# Designing a Minibinder Against a DUF596 Domain-Containing Protein

A tryptophan on an exposed loop is the most distinctive feature of this site: broad, flat and greasy, with a polar edge, and flanked by small residues. It belongs to the target, a DUF596 domain-containing protein from Betaproteobacteria. The binder is a 68-residue helical minibinder. Structures and binding outcomes alike are computed here; nothing has been measured.

Target sequence: MKIDHIEDILRCSFGLWISGLFSAISGWNSGITFQEQREAFFGLLEQLLNEGKIKFCPPNEFWREGYDVWDADADTILEYLRSRWPIGASSEKDVSLTNYFYDMPAILWVAPDGTLHGS

Starting binder sequence: SILKLKIIQFIDNEVPKNPGSLDEQAEKFVEEFGGSKEVKDELKKLKEAVKYNEHITYFIEKALKLIQ

A model of the two together, with the target as the first chain:
Amino acid sequence: MKIDHIEDILRCSFGLWISGLFSAISGWNSGITFQEQREAFFGLLEQLLNEGKIKFCPPNEFWREGYDVWDADADTILEYLRSRWPIGASSEKDVSLTNYFYDMPAILWVAPDGTLHGS
Amino acid sequence: SILKLKIIQFIDNEVPKNPGSLDEQAEKFVEEFGGSKEVKDELKKLKEAVKYNEHITYFIEKALKLIQ
């Protein structure tokens, strides 16, 4: 699935939480369906992981202090995220999707100087 | 924290992803969340975490100024 405004989406999402990236896709792509948005979301995550522009905290225990980096390849991280996607979610406002993003590992953004930024 | 989640949801739902006025959204935030110490503390933590994001940093700074 191809979407427009990727550079703007990334700029407005940098340093934010994972659901911010998801919502930015629809915010910059009027008329996108929820299924198209989900496909674009995972495609963008894959691209960013492969390019080293994002990392994730580990799925063990909830994030509490500091940032540990999940030492896994992109496919492992993506499989974890995809396998937990709520099957019945059909809109950005579904409670199951809100809970999903709250429960998933924190996204970490890689700044130009190599430092990690998460929320 | 439940408060952090609610702030994040507000930002996801109410703060424009494209260029636009953030002043109205900061006012709406303060009307909804109030200006307790707990809200201020959470916004300050979030501001540091998102400091490289100019749009959201501006929103947070506006909200903190309105709370004062």

The tryptophan is the target's Trp17. In the starting model, the binder's Ile8 and Ile11 (helix 1) and Leu46 (helix 3) lie against it, while Asp12 hydrogen-bonds to it and to the target's Ser19. Binder residues Val50, Asn53 and Ile56 meet the target's Leu16, and Tyr52 reaches Phe14, Ala111 and His117.

Each design below changes the best design so far.

## V50S + Y52A

**Problem:** Position 50 ends helix 3 and position 52 is in the loop after it. What does V50S + Y52A do to the predicted strength of the complex?

**Solution:** It strengthens it greatly, by prediction, and both mutations carry forward. Ser50 only grazes the target's Leu16, where Val50 packed. Ala52 keeps Phe14 and His117 but gives up Ala111. Elsewhere, the binder's Asp12 gains a hydrogen bond to the backbone of Gly20, and Pro16 gains contacts with Gly20 and Trp28. Perhaps less bulk at 52 lets helix 1 settle closer, but the pair isn't separated.

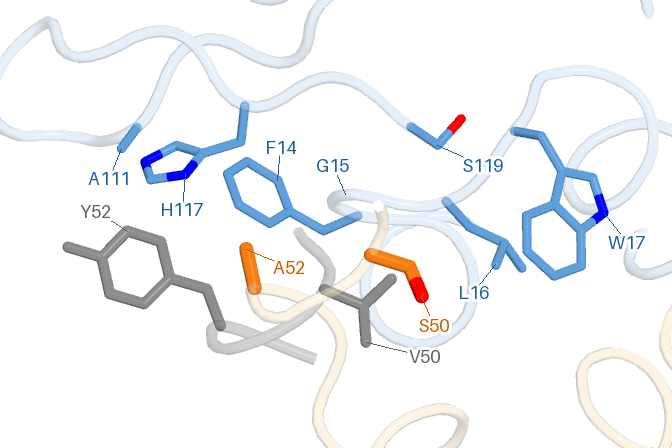
Y52A and V50S near the target's Phe14, Leu16, Trp17 and His117, with old side chains gray, new ones orange and target residues blue. Throughout, dashed lines are the polar contacts of just the one model drawn; a bond that most other predictions lack is treated as absent in the text.

## K17Q + H55E

**Problem:** One mutation is in helix 1, the other in helix 4. How would predicted binding shift if the binder took on K17Q + H55E?

**Solution:** It would probably weaken by a large margin, so neither mutation is kept. Lys17 hydrogen-bonds to Ser26 and the backbone of Ser23, and forms a salt bridge with the target's Glu92; Gln17 keeps only packing on Gly27. Glu55 swaps packing on Cys12 for a salt bridge with Arg11. Asp12 and Pro16 also lose contacts with Gly20. The likeliest reason is this loss of polar contacts along helix 1.

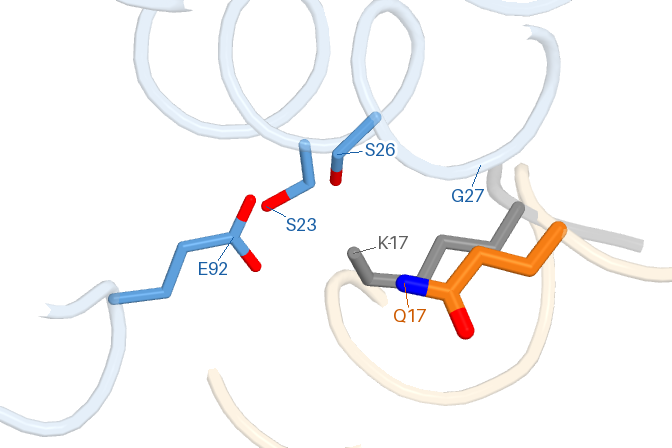
K17Q beside the target's Ser23, Ser26, Gly27 and Glu92.

## N13D + K17A

**Problem:** Both positions are in helix 1. Would N13D + K17A likely compromise the binder's predicted hold on the target?

**Solution:** Yes, severely, according to the model, and the best design so far stands. Asp13 gains a salt bridge with the target's Lys93, which Asn13 only brushed. Ala17, however, has no steady contact in place of Lys17's links to Ser23, Ser26, Gly27 and Glu92. Alanine's small, nonpolar side chain cannot make those polar contacts, and the new salt bridge apparently doesn't compensate.

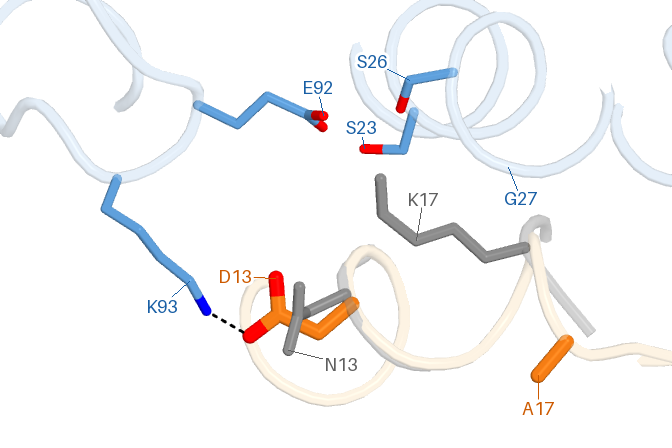
K17A and N13D near the target's Ser23, Ser26, Glu92 and Lys93.

## L5I + D12A

**Problem:** Helix 1 changes at two points. If L5I + D12A were made, would you predict a stronger or a weaker binder?

**Solution:** Much weaker, by prediction, and neither mutation is kept. Before the change, Leu5 packs on the target's Thr98 and Tyr102, while Asp12 hydrogen-bonds to Trp17, Ser19 and the backbone of Gly20. Afterwards the model settles on no reliable pose, so new contacts cannot be read. Alanine's inability to hydrogen-bond through its side chain is a plausible cause, though L5I may contribute.

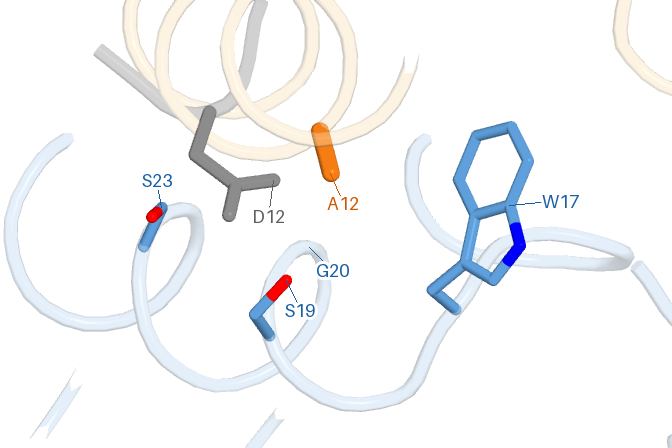
D12A near the target's Trp17, Ser19, Gly20 and Ser23.

## D12Y + N13Q

**Problem:** Two neighbours in helix 1 change together. Which word fits the predicted binding of the D12Y + N13Q variant: stronger or weaker?

**Solution:** Weaker, and by a wide predicted margin; both mutations are dropped. Tyr12 packs on the target's Leu16, Trp17 and Ser119 and hydrogen-bonds to Ser119, while Gln13 picks up Ser19. In exchange, Asp12's hydrogen bonds disappear, Leu5 leaves Thr98 and Tyr102, and Ile11 leaves Trp17. Tyrosine is larger than aspartate and uncharged, which may be why the helix cannot keep its old contacts.

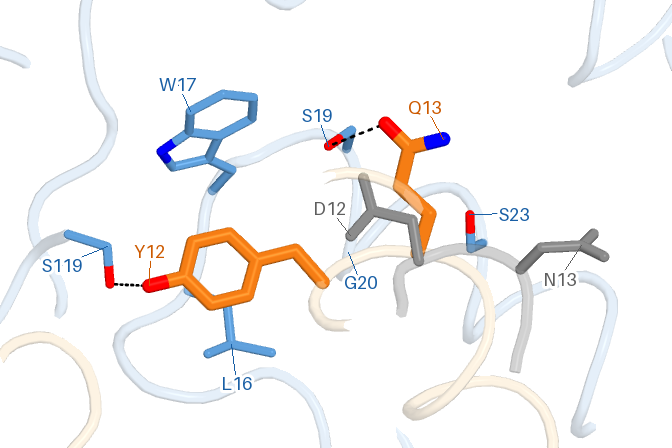
D12Y and N13Q, with the old binder laid onto the new pose, near the target's Trp17, Ser19, Gly20 and Ser119.

## P16L + H55E

**Problem:** H55E returns, now with a change near the end of helix 1. Can P16L + H55E be regarded as beneficial for predicted engagement of the target?

**Solution:** Yes, the model rates it as beneficial, and both mutations carry forward. The binder's Leu16 packs on the target's Cys12, Leu16 and Gly20, whereas Pro16 touched Gly20 and Ala24 and made a backbone hydrogen bond to Trp28. Glu55 again forms a salt bridge with Arg11. Greasy contact at 16 and opposite charges at 55 both suit their surroundings, but their shares of the gain are unresolved.

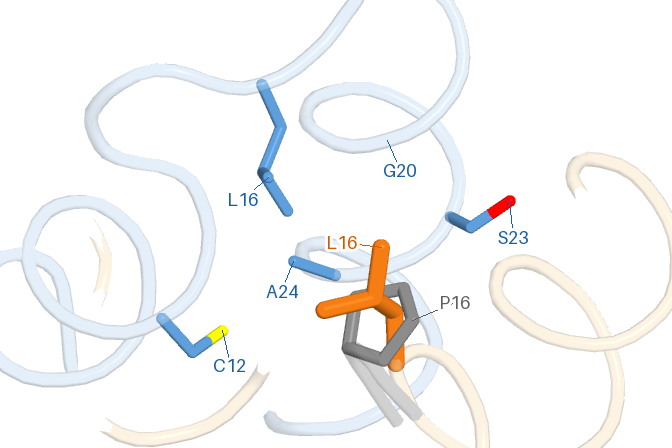
P16L near the target's Cys12, Leu16, Gly20 and Ala24.

## A49H + I56N

**Problem:** These positions are in helices 3 and 4. What does A49H + I56N do to the predicted strength of the complex?

**Solution:** Nothing notable is predicted, and the best design so far stays as it is. His49 keeps the backbone hydrogen bond to the target's Ser119 and shifts its packing from Ser119 to Trp63. Asn56 still packs on Leu16, as Ile56 did. The retained contacts probably explain the small effect.

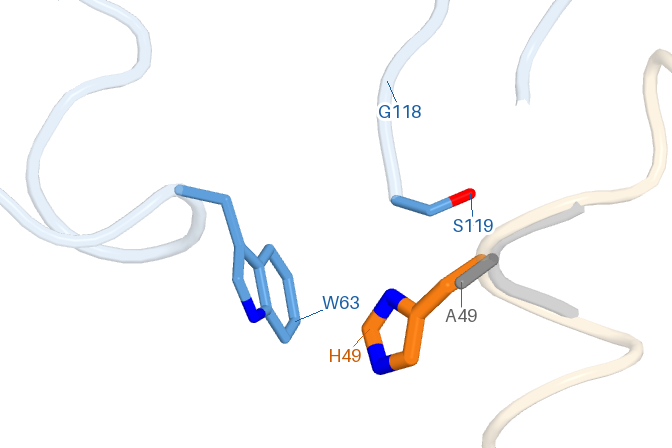
A49H near the target's Trp63, Gly118 and Ser119.

## D12R + A52L

**Problem:** Helix 1 and the loop before helix 4 change together. How would predicted binding shift if the binder took on D12R + A52L?

**Solution:** It would likely weaken dramatically, and neither mutation is kept. Asp12 starts with hydrogen bonds to the target's Trp17 and Ser19, and Ala52 with packing on Phe14 and His117. No trustworthy pose emerges afterwards. Arginine replaces a compact negative side chain with a long positive one, a likely source of trouble, although A52L is not tested apart from it.

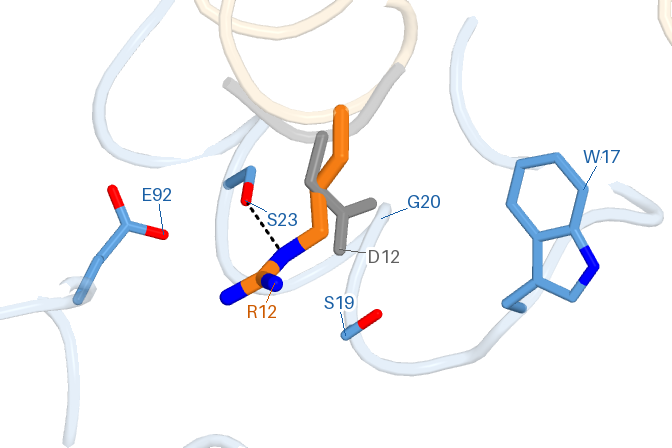
D12R near the target's Trp17, Ser19, Ser23 and Glu92.

## S50G + E55V

**Problem:** One mutation ends helix 3; the other is in helix 4. Would S50G + E55V likely compromise the binder's predicted hold?

**Solution:** Yes, plainly though not drastically, so both are set aside. Ser50 and Gly50 alike make only light contact with the target. Val55 packs on Cys12 but loses Glu55's salt bridge with Arg11. Since valine carries no charge, that loss is the likelier cause.

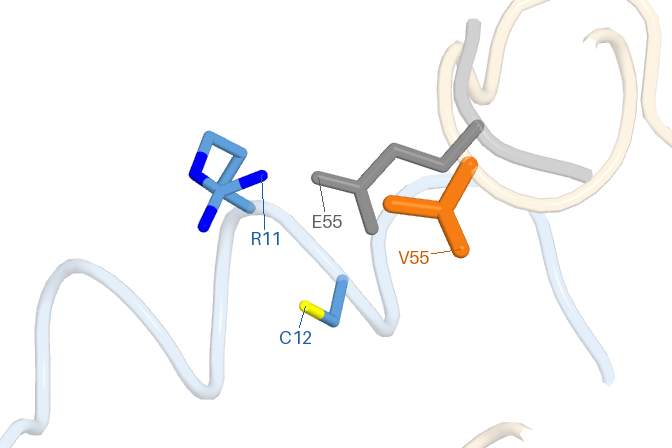
E55V near the target's Arg11 and Cys12.

## D12H + L16V

**Problem:** Two helix 1 positions change, one turn apart. If D12H + L16V were made, would you predict a stronger or a weaker binder?

**Solution:** Far weaker, by prediction, and the best design so far is unchanged. Asp12's hydrogen bonds to Trp17 and Ser19, and the binder Leu16's packing on the target's Cys12, Leu16 and Gly20, give way to a model with no dependable pose. Losing aspartate's negative charge may matter, but valine's smaller greasy surface could also contribute.

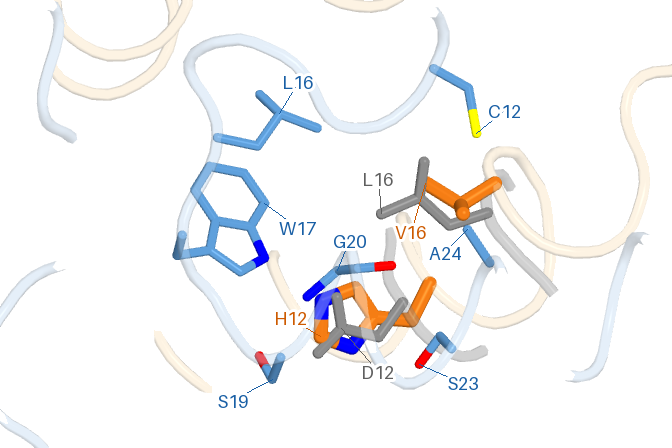
D12H and L16V near the target's Cys12, Leu16, Trp17, Ser19 and Gly20.

## A49S + A52I

**Problem:** Helix 3 and the following loop each gain a larger side chain. Which word fits the predicted binding of the A49S + A52I variant: stronger or weaker?

**Solution:** Neither; the prediction is about equal, and the mutations are not carried forward. Ser49 keeps both the backbone hydrogen bond to the target's Ser119 and the packing there. Ile52 stays on Phe14 and His117, and Ser50 gains a hydrogen bond to Ser119. The near-identical contacts fit the result.

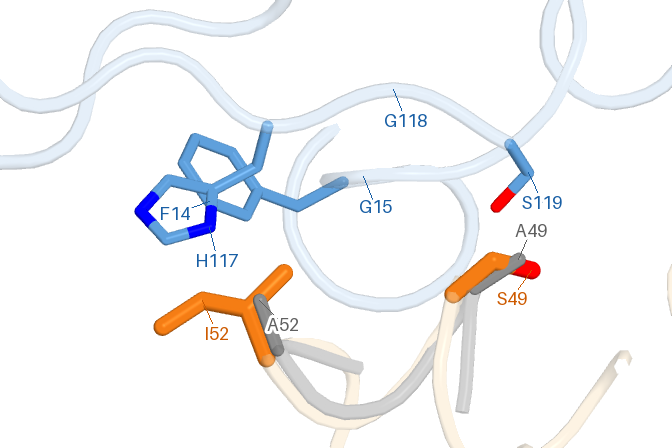
A49S and A52I near the target's Phe14, His117, Gly118 and Ser119.

## K17Q + S50V

**Problem:** K17Q returns, paired with a reversion to valine at 50. Can K17Q + S50V be regarded as beneficial for predicted engagement of the target?

**Solution:** Yes, it is predicted to be beneficial, and both mutations carry forward. Gln17 replaces Lys17's salt bridge to the target's Glu92 with hydrogen bonds to Ser23 and Glu92. Val50 packs on the target's Leu16, which Ser50 only grazed. A greasy side chain suits that leucine, though the pair shares the credit. Unlike in its earlier appearance, Gln17 here keeps a polar network.

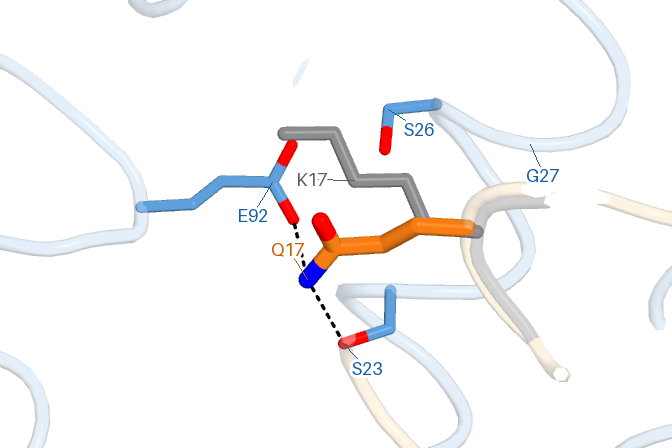
K17Q near the target's Ser23, Ser26, Gly27 and Glu92.

## D12H + L16M

**Problem:** Histidine at 12 now comes with methionine at 16. What does D12H + L16M do to the predicted strength of the complex?

**Solution:** It weakens it severely, in the model's estimate, and neither mutation is kept. Strikingly, His12 still hydrogen-bonds to the target's Trp17 and Ser19, and Met16 still packs on Cys12, Leu16 and Gly20. Contacts with Ser23 fade, including Gln17's hydrogen bond. These losses look too modest to explain the drop; the missing negative charge at 12 is one possibility.

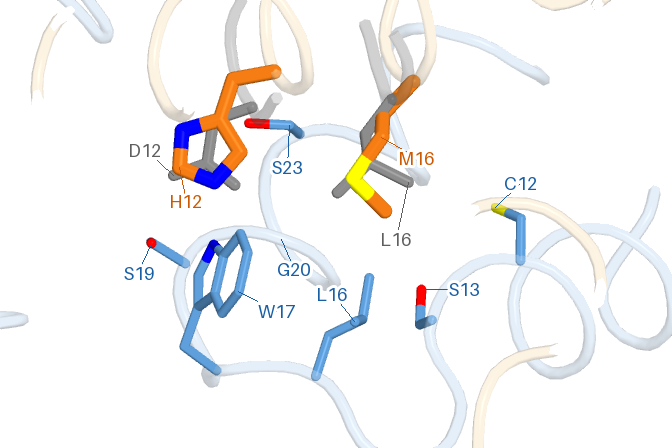
L16M and D12H near the target's Cys12, Leu16, Trp17, Ser19 and Ser23.

## D12M + L16V

**Problem:** Both helix 1 positions take nonpolar side chains. How would predicted binding shift if the binder took on D12M + L16V?

**Solution:** It would probably weaken by a large margin, leaving the best design so far in place. Met12 packs on the target's Trp17 and Gly20 but loses both hydrogen bonds. Val16 gives up Cys12 and Leu16 while reaching Ala24, and Ile11 leaves Trp17. Methionine offers grease where aspartate offered charge and polarity, a probable part of the cause.

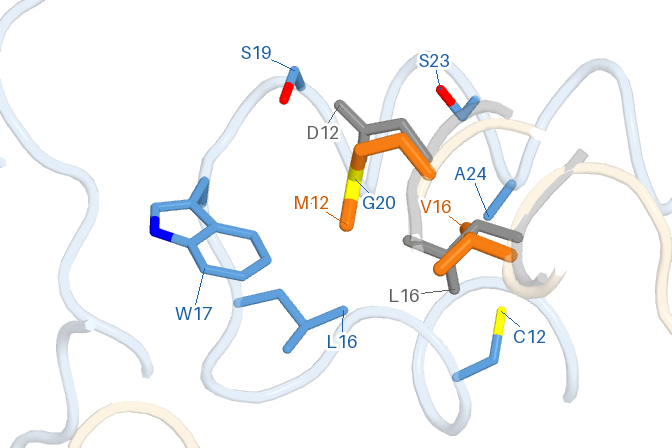
L16V and D12M near the target's Cys12, Leu16, Trp17, Ser19 and Gly20.

## Q17S + L46K

**Problem:** One mutation is in helix 1, the other in helix 3. Would Q17S + L46K likely compromise the binder's predicted hold?

**Solution:** Unlikely; the hold probably stays the same, and neither mutation is adopted. Ser17 hydrogen-bonds to Ser26, Glu92 and the backbone of Ser23, so the position stays polar and engaged. Lys46 still packs on the target's Trp17, perhaps through the greasy part of its chain.

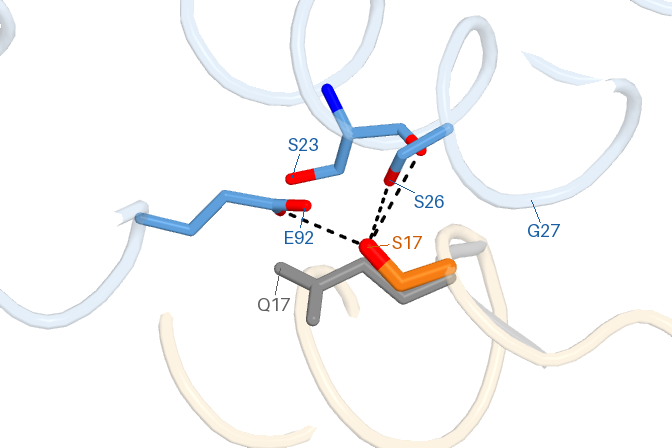
Q17S near the target's Ser23, Ser26, Gly27 and Glu92.

## I8L + L46W

**Problem:** Two residues in helices 1 and 3 change. If I8L + L46W were made, would you predict a stronger or a weaker binder?

**Solution:** Neither; it is predicted to be comparable to before, so the best design so far remains. Leu8 and Trp46 both still pack on the target's Trp17, and Asp12 adds packing there too. One greasy side chain apparently substitutes for another on this broad surface.

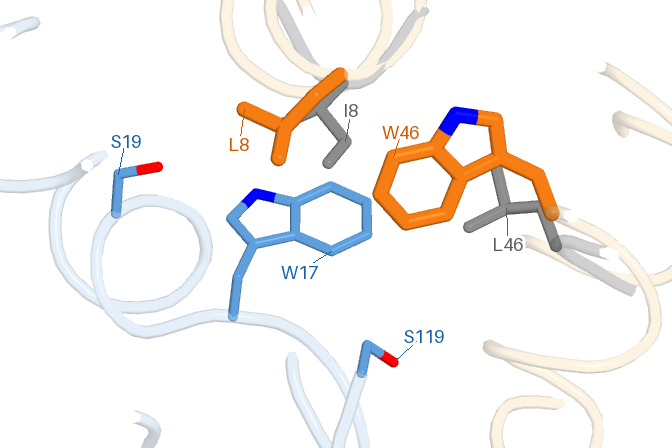
I8L and L46W near the target's Trp17, Ser19 and Ser119.

## The final design

The overall best is the design carrying P16L, K17Q, Y52A and H55E, with valine back at position 50. It is predicted to bind far better than the start.

Final binder sequence: SILKLKIIQFIDNEVLQNPGSLDEQAEKFVEEFGGSKEVKDELKKLKEAVKANEEITYFIEKALKLIQ

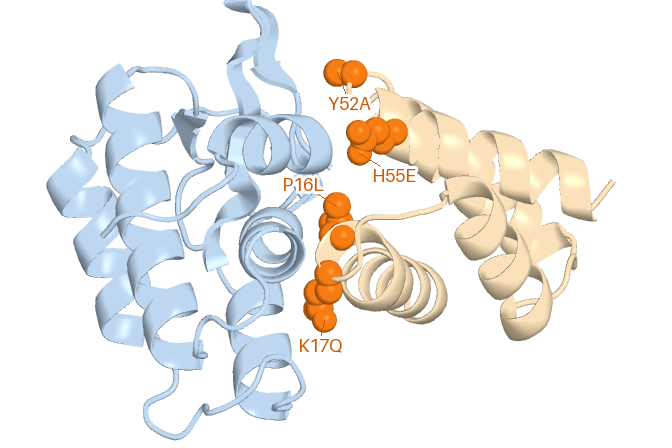
The whole final complex, with the target pale blue, the binder pale orange and the side chains that differ from the start shown as orange spheres.

## What this target wants from a binder

The predictions favor aspartate at position 12, hydrogen-bonded to the target's Trp17 and Ser19. Alanine, tyrosine, arginine, histidine and methionine all coincide with large predicted losses. Each came with a second mutation, so the case is strong but not isolated.

Around Trp17, they favor side chains with greasy surface at 8 and 46, where several substitutes do equally well. Ile11 packs there too, but is never varied. Position 16 seems to suit leucine; valine and methionine appear only alongside changes at 12, so their own cost is unknown.

Position 17 favors a polar side chain that keeps hydrogen bonds near Ser23 and Glu92. Glutamine and serine can both do this, but alanine cannot, and glutamine's result depends on its surroundings. Glutamate at 55 suits Arg11, and valine at 50 suits the target's Leu16, though neither is tested alone. Position 52 accepts alanine or isoleucine against Phe14 and His117, while positions 49 and 56 look tolerant.

What to avoid, on these predictions, is giving up the charge at 12 or the polar contacts at 17 in exchange for new contacts elsewhere.